# Reading a nanobody interface, mutation by mutation

The starting design is a 121-residue nanobody, modelled with its CDR loops and a framework residue against strands and loops of its target, a nuclear transport factor 2 family protein from Paracoccus.

Target: MQIFLKDSHAYPGCRADLPGDPPAAGTDVVLSFADGIEAPGRLSPTAEGLRLVIASYRTAAGTPIAPKAWLLRRDDAGWKIAARLPDPA

Starting nanobody: QVQLVESGGRLVQTGGSLRLSCAASGDTSSIILVGWFRQAPGKEREFVAAILWRSGITYYADSVAGRFTISRDNAKNTVALQMNSLKPEDTAIYYCAATVEDSENGEYAYWGQGTQVTVSS

Structure prediction before any mutation:
Amino acid sequence: MQIFLKDSHAYPGCRADLPGDPPAAGTDVVLSFADGIEAPGRLSPTAEGLRLVIASYRTAAGTPIAPKAWLLRRDDAGWKIAARLPDPA
Amino acid sequence: QVQLVESGGRLVQTGGSLRLSCAASGDTSSIILVGWFRQAPGKEREFVAAILWRSGITYYADSVAGRFTISRDNAKNTVALQMNSLKPEDTAIYYCAATVEDSENGEYAYWGQGTQVTVSS
């Protein structure tokens, strides 16, 4: 499953495109950033929305980014990152 | 606006137990995540534990995993931190903090005043 972020980094407010219906169980994903960088990740359903873990990756400039967790929620415009969650273990 | 008030901090002996409470008020329906942080003198504030408000999914720092338990009582809008097997290095001011949906102010937008925990040898 592939998820497309509408910007070159993840932050609260960043729009996301999810193909089809949200998964009913934890699902491995590939995150594509707007600048073409890809990162491995995982989506998991919660009562608050979808928990998105983005594993470590390097930015286009070569900067290493540590793993982070985010909450995705849906509104009238589609999916977005609604909040940062605690870093994955 | 969310207000958070910690309580329960006190002096305890090594090996003892203590339960902290965080009372949330105001716009509590906007809360997504409640966390506990701690800061010892001369050290940076560090993450301790967090709980997702609705689902109850919990997160722990490695240093407290297996000894501390975070829980919530949504009927009372409170979050508790049960601290067992306390060590002198757990001595700190403990802060309750909350994230709300679409916070533009960063990861945790609301903070309590802190409650002092002191663990003696």
């Amino acid at each position: 499953m592939q998820i497309f972020l509408k910007d070159s980094h993840a932050y609260p407010g960043c729009r996301a495109d999810l193909p089809g219906d949200p998964p009913a169980a934890g699902t491995d994903v590939v995150l594509s950033f707007a600048d073409g960088i890809e990162a491995p990740g995982r989506l998991s359903p919660t009562a608050e929305g979808l928990r998105l873990v983005i594993a470590s990756y390097r930015t286009a400039a070569g900067t290493p980014i540590a793993p982070k967790a985010w909450l995705l929620r849906r509104d009238d415009a589609g999916w977005k990152i609604a909040a940062r969650l605690p870093d994955p273990a | 606006q969310v207000q958070l008030v910690e309580s329960g901090g006190r002096l305890v002996q090594t090996g003892g137990s203590l339960r902290l409470s965080c009372a949330a008020s105001g716009d509590t329906s906007s809360i997504i995540l409640v966390g506990w942080f701690r800061q010892a003198p001369g050290k940076e504030r560090e993450f301790v534990a967090a709980i997702l408000w609705r689902s109850g999914i919990t997160y722990y720092a490695d240093s407290v995993a297996g000894r501390f338990t975070i829980s919530r009582d949504n009927a009372k809008n409170t979050v508790a931190l049960q601290m067992n097997s306390l060590k002198p290095e757990d001595t700190a001011i403990y802060y309750c903090a909350a994230t709300v949906e679409d916070s533009e102010n960063g990861e945790y937008a609301y903070w309590g005043q802190g409650t002092q925990v002191t663990v003696s040898s």

Numbering runs sequentially along each chain, not by an antibody scheme. Every structure and outcome here comes from computer prediction, not from experiment.

The nanobody's L33 rests on target L85, and its F47 and Y59 on target P86. In CDR2, L52 and S55 meet target E48, while R54 lies near the like-charged target R73. In CDR3, D102 and E107 form salt bridges with target K80 and R84.

Mutations are always in the nanobody, and each round is compared with the template, the best design so far.

## 1. What does Y59L do in CDR2?

The variant is predicted to bind more weakly and is set aside. Leucine still lies against target P86, and nanobody E101 gains contact with target A82. Tyrosine's flat ring may simply be a better partner for proline.

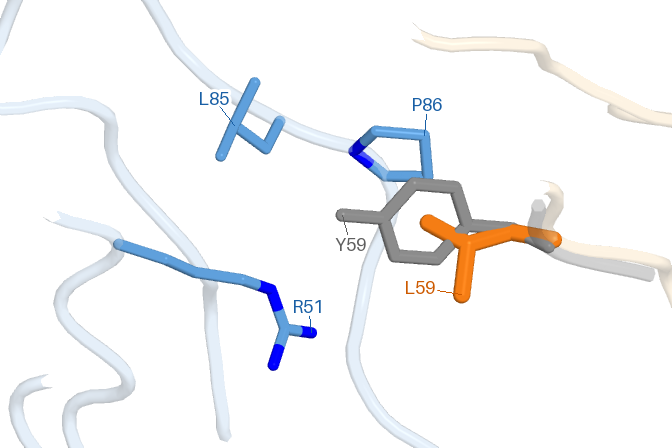
Y59L beside target R51, L85 and P86, with the old side chain gray, the new one orange and target residues blue. The close-ups each come from a single predicted structure, whose polar contacts are dashed; the text follows the consensus of the predictions, so the two can differ.

## 2. How does L33N fare in CDR1?

Predicted binding is far weaker. Leucine packed against target L85, whereas with asparagine the nanobody cannot be placed reliably. A small polar amide probably suits this hydrophobic patch poorly.

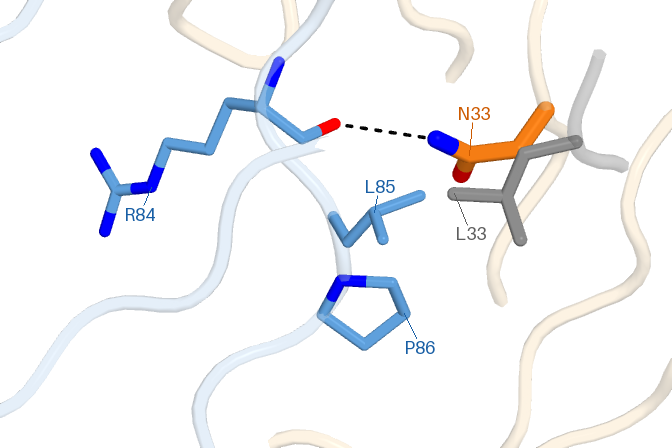
L33N with target R84, L85 and P86.

## 3. What follows from Y59N?

This design is expected to bind more weakly. Its position on the target is uncertain, so no new contacts can be described. Asparagine may offer too little surface to replace tyrosine against target P86.

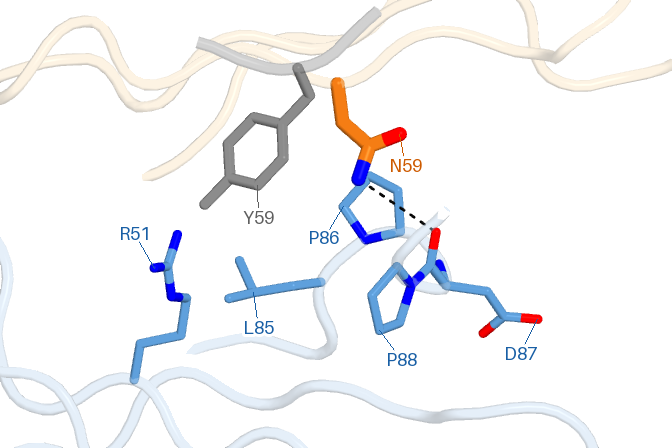
Y59N near target R51 and L85 through P88.

## 4. And Y59R?

Predicted binding is about the same, so tyrosine stays. Arginine stretches along target P86 through A89 and hydrogen-bonds to the backbone of D87 and P88, while nanobody E101 picks up target A82. The longer reach may offset the loss of the ring.

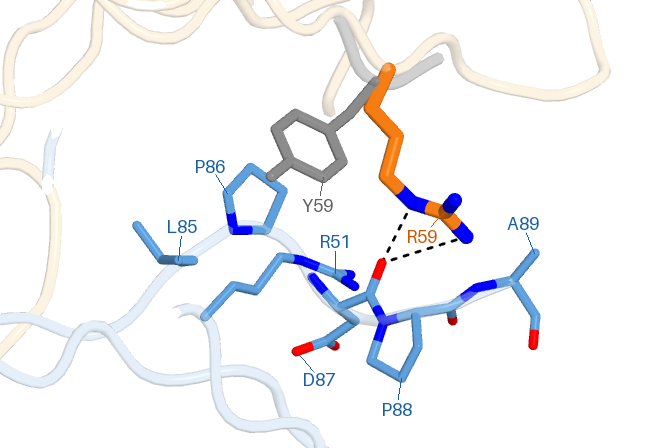
Y59R with target R51 and L85 through A89.

## 5. What about Y59M?

The model expects weaker binding. Methionine keeps the contact with target P86 but, like leucine, has neither a ring nor arginine's hydrogen bonds. Hydrophobic contact alone seems insufficient here.

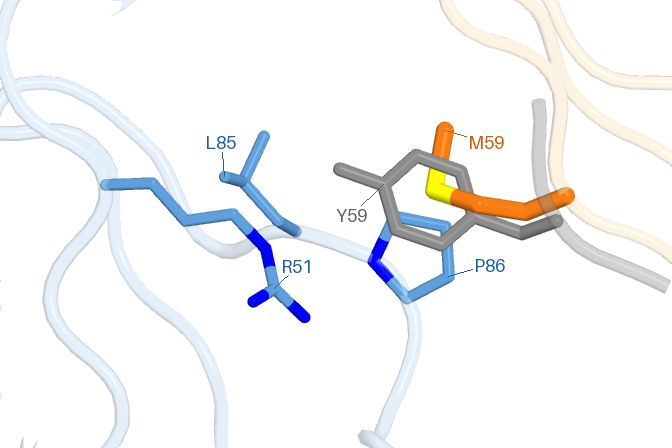
Y59M beside target R51, L85 and P86.

## 6. How do W53R/R54I/D102Y act together?

The triple mutant is predicted to bind more tightly and becomes the template. In CDR2, residue 53 only grazes target E48 before and after. I54 removes a positive charge near target R73, packs against target A47 and E48, and makes a backbone hydrogen bond with E48.

In CDR3, Y102 gives up the salt bridge to target K80, keeps the backbone pairing with A82 and reaches G13. Nanobody E101 gains target A82, while nanobody L33 loses target L85. Added packing may explain the gain, but no single mutation can be credited.

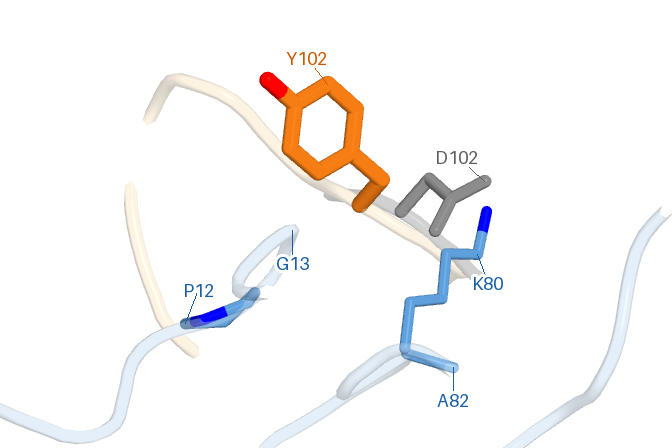
D102Y with target P12, G13, K80 and A82.

## 7. What happens with A50L in CDR2?

Binding is predicted to be much weaker, and no dependable pose emerges. Alanine only brushed target P86, so there may be no room for leucine.

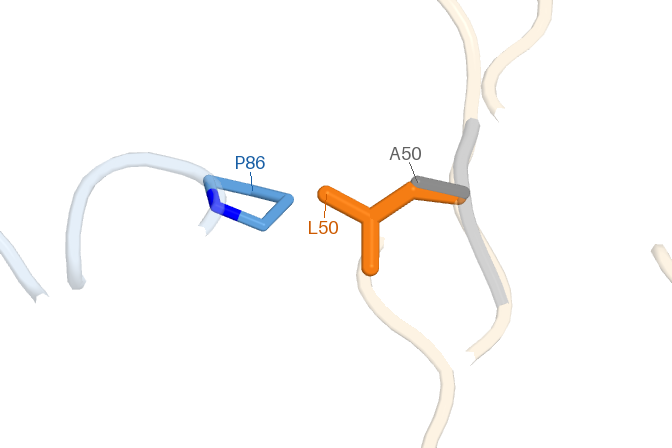
A50L, overlaid on the earlier design's pose, near target P86.

## 8. What does L33Y change?

Tighter binding is predicted, and Y33 joins the template. Leucine was by now resting on target P86. Tyrosine covers both L85 and P86 and hydrogen-bonds to the target backbone at R84, suggesting that a large ring with a polar tip suits this spot. Elsewhere, nanobody Y59 gains a hydrogen bond to target R51, and nanobody E107 loses its packing and salt bridge with target R84.

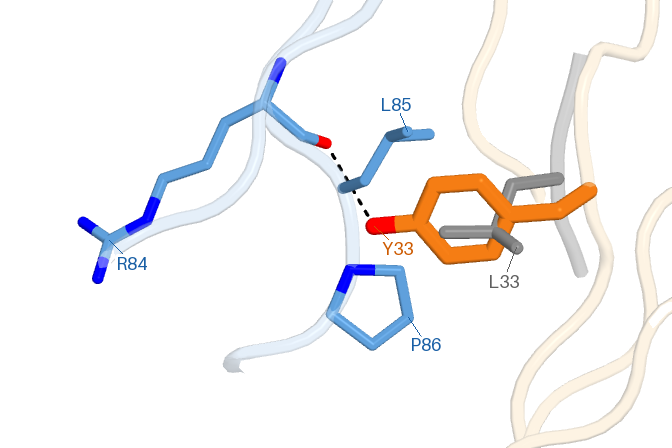
L33Y against target R84, L85 and P86.

## 9. How does Y33M/L52T/S55F compare?

It is predicted to bind far more weakly, with no trustworthy pose. The mutations replace the nanobody's anchor on target R84 through P86, along with two residues that pack against or hydrogen-bond to target E48. Any of these losses could be responsible.

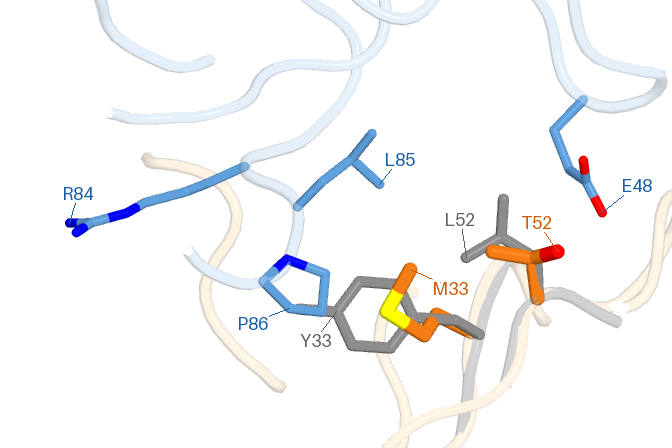
Y33M and L52T, overlaid on the earlier design's pose, with target E48, R84, L85 and P86.

## 10. What comes of T99I in CDR3?

The variant is expected to bind more tightly and takes over as the template. Threonine skimmed target A83 and R84, and isoleucine skims only A83, so the contacts do not explain the gain.

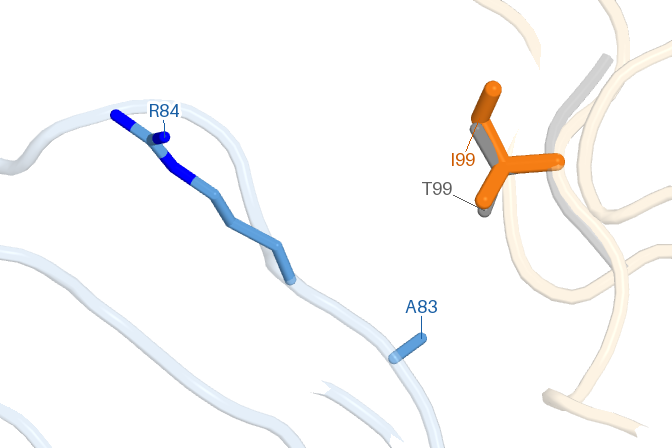
T99I near target A83 and R84.

## 11. What is the effect of I57M in CDR2?

Predicted binding hardly changes, and isoleucine is kept. It packs against target T46, while methionine finds no lasting partner, so this contact appears dispensable.

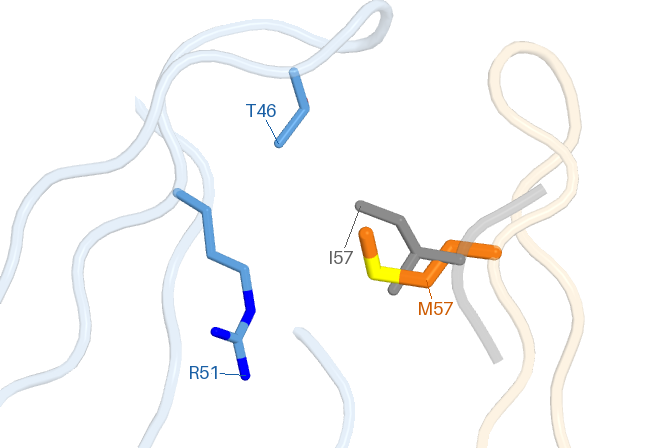
I57M with target T46 and R51.

## 12. What if I54R restores the original residue?

The design is predicted to bind about as tightly, and the template keeps I54. Arginine retains the packing on target A47 and E48 and the backbone hydrogen bond with E48, adding one to the backbone of A47. Charge relief at this position therefore seems an unlikely explanation for round 6.

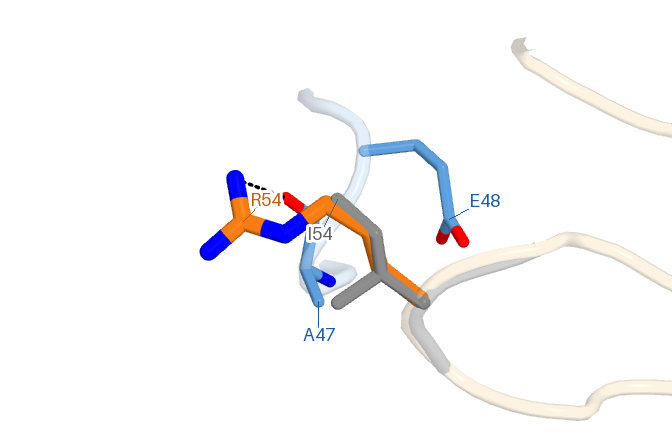
I54R beside target A47 and E48.

## 13. Where does Y33N/I54R/S55D lead?

Predicted binding falls sharply, and the pose becomes uncertain. I54R alone was neutral, which points toward the other two mutations. N33 removes the ring from target L85 and P86, and D55 would put a negative charge near target E48, but their effects cannot be separated.

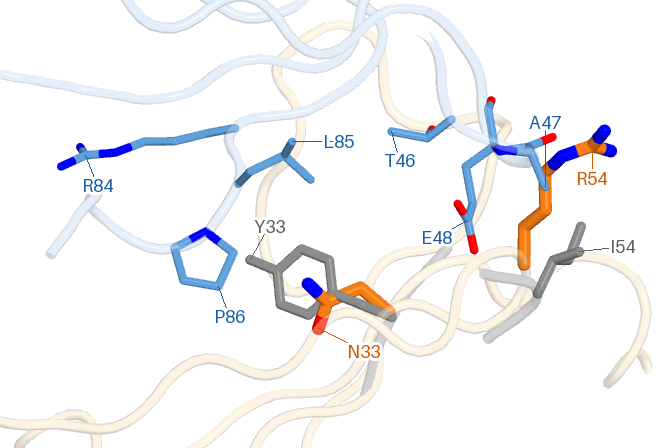
I54R and Y33N, overlaid on the earlier design's pose, with target T46 through E48 and R84 through P86.

## 14. Does I32L matter in CDR1?

It leaves predicted binding essentially level and is not carried forward. Both isomers pack against target L71 and R73, so either shape seems to fit. Nanobody E101 also gains packing on target K80.

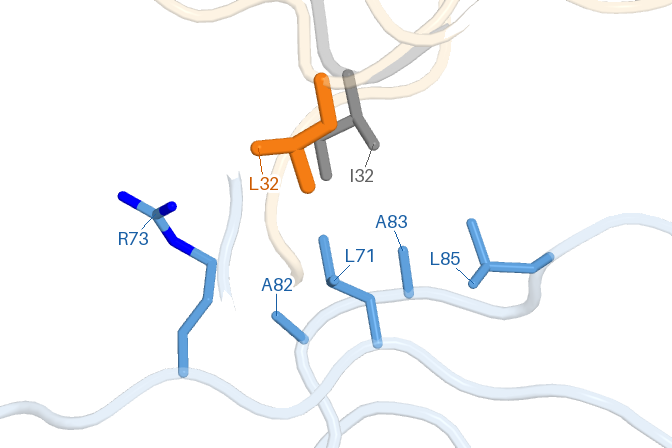
I32L among target L71, R73, A82, A83 and L85.

## 15. What does S55R do in CDR2?

The nanobody is predicted to bind much more weakly and has no convincing placement. Serine hydrogen-bonded to target E48 through both backbone and side chain. Arginine's charge complements glutamate, but its bulk may disrupt this close fit.

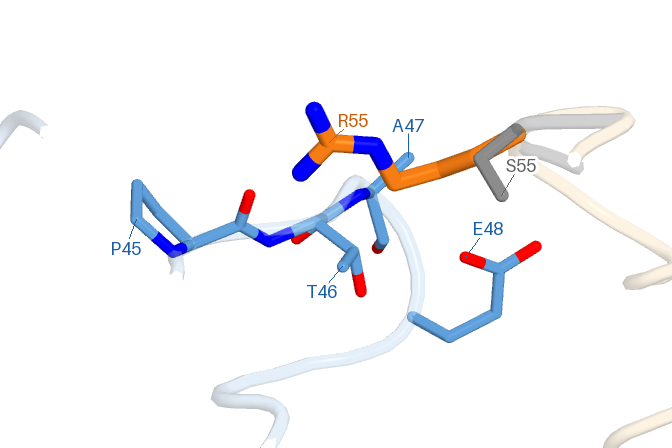
S55R, overlaid on the earlier design's pose, near target P45 through E48.

## 16. And S55N?

Here too, predicted binding is far weaker and the pose unreliable. Asparagine can form hydrogen bonds, yet the fit to target E48 seems to depend on serine's small size and hydroxyl geometry.

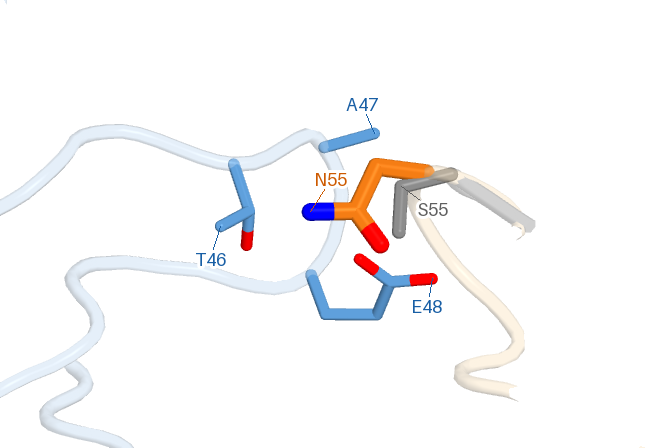
S55N, overlaid on the earlier design's pose, near target T46, A47 and E48.

## 17. How does V100T fare in CDR3?

Much weaker binding is predicted. Valine only lightly touched target A82 and A83, and threonine makes no stable contact. The larger losses are next door: nanobody E101 stops packing on target A82, and Y102 leaves target P12 and G13. A hydrophobic residue at 100 may hold the loop in shape.

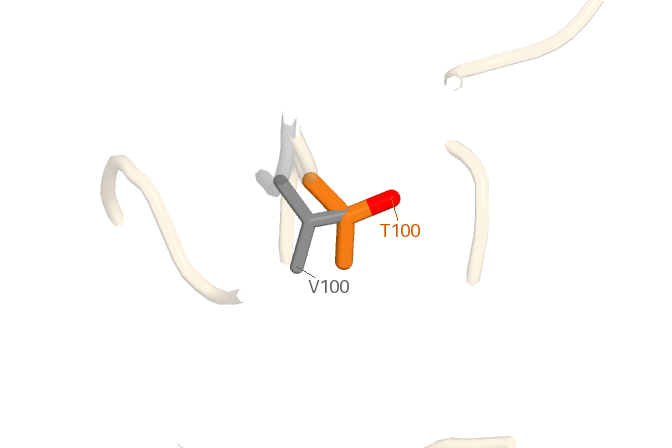
V100T, with no target residue close enough to be drawn.

## 18. What about V100I?

Predicted binding is about unchanged, so valine remains. Isoleucine just brushes target A82, consistent with a role that needs hydrophobic character more than direct contact.

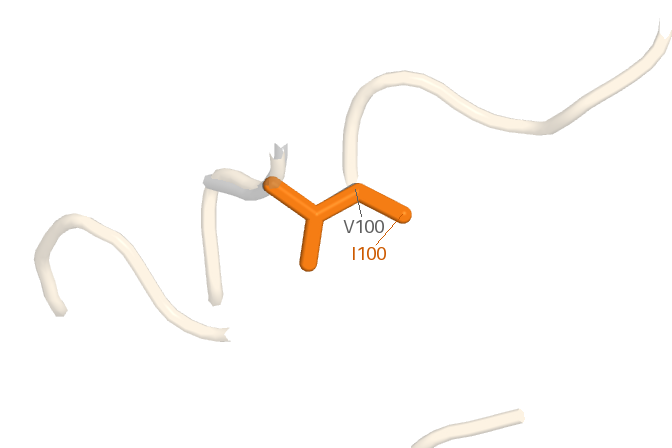
V100I, with no target residue near enough to show.

## The resulting design

The best design is the round 10 template, carrying L33Y/W53R/R54I/T99I/D102Y. It is predicted to bind far more tightly than the start, and its interface is modelled with confidence.

Final nanobody: QVQLVESGGRLVQTGGSLRLSCAASGDTSSIIYVGWFRQAPGKEREFVAAILRISGITYYADSVAGRFTISRDNAKNTVALQMNSLKPEDTAIYYCAAIVEYSENGEYAYWGQGTQVTVSS

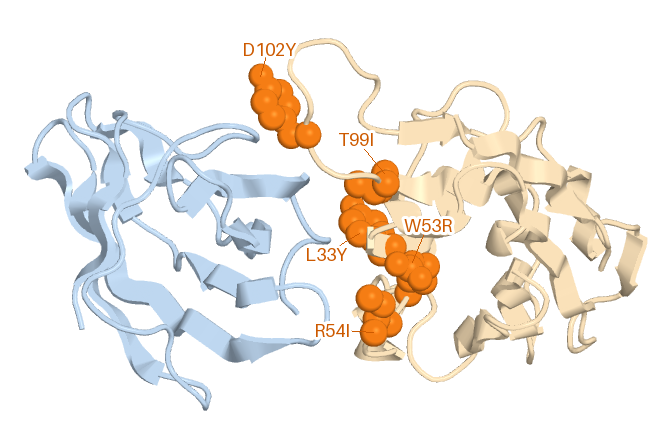
The final complex, with the target pale blue, the nanobody pale orange and side chains that differ from the start as orange spheres.

## What this target wants from a binder

The predictions favor aromatic cover over target L85 and P86. Nanobody Y33 supplies it while hydrogen-bonding to the target backbone at R84, and F47 and Y59 also meet P86. Arginine can substitute at 59.

At target E48, they favor serine at nanobody position 55, supported by L52 and either isoleucine or arginine at 54. Against target L71 and R73, isoleucine or leucine serves at nanobody position 32.

In CDR3, the favored design has isoleucine at 99 and valine at 100, where isoleucine also works. Its E101 forms salt bridges with target R73 and K80, and its Y102 packs on target P12 and G13 while pairing with the backbone of A82.

The predictions argue against asparagine at 33, leucine at 50, arginine or asparagine at 55, leucine, methionine or asparagine at 59, and threonine at 100. Positions 50 and 100 show that even residues with little target contact deserve care.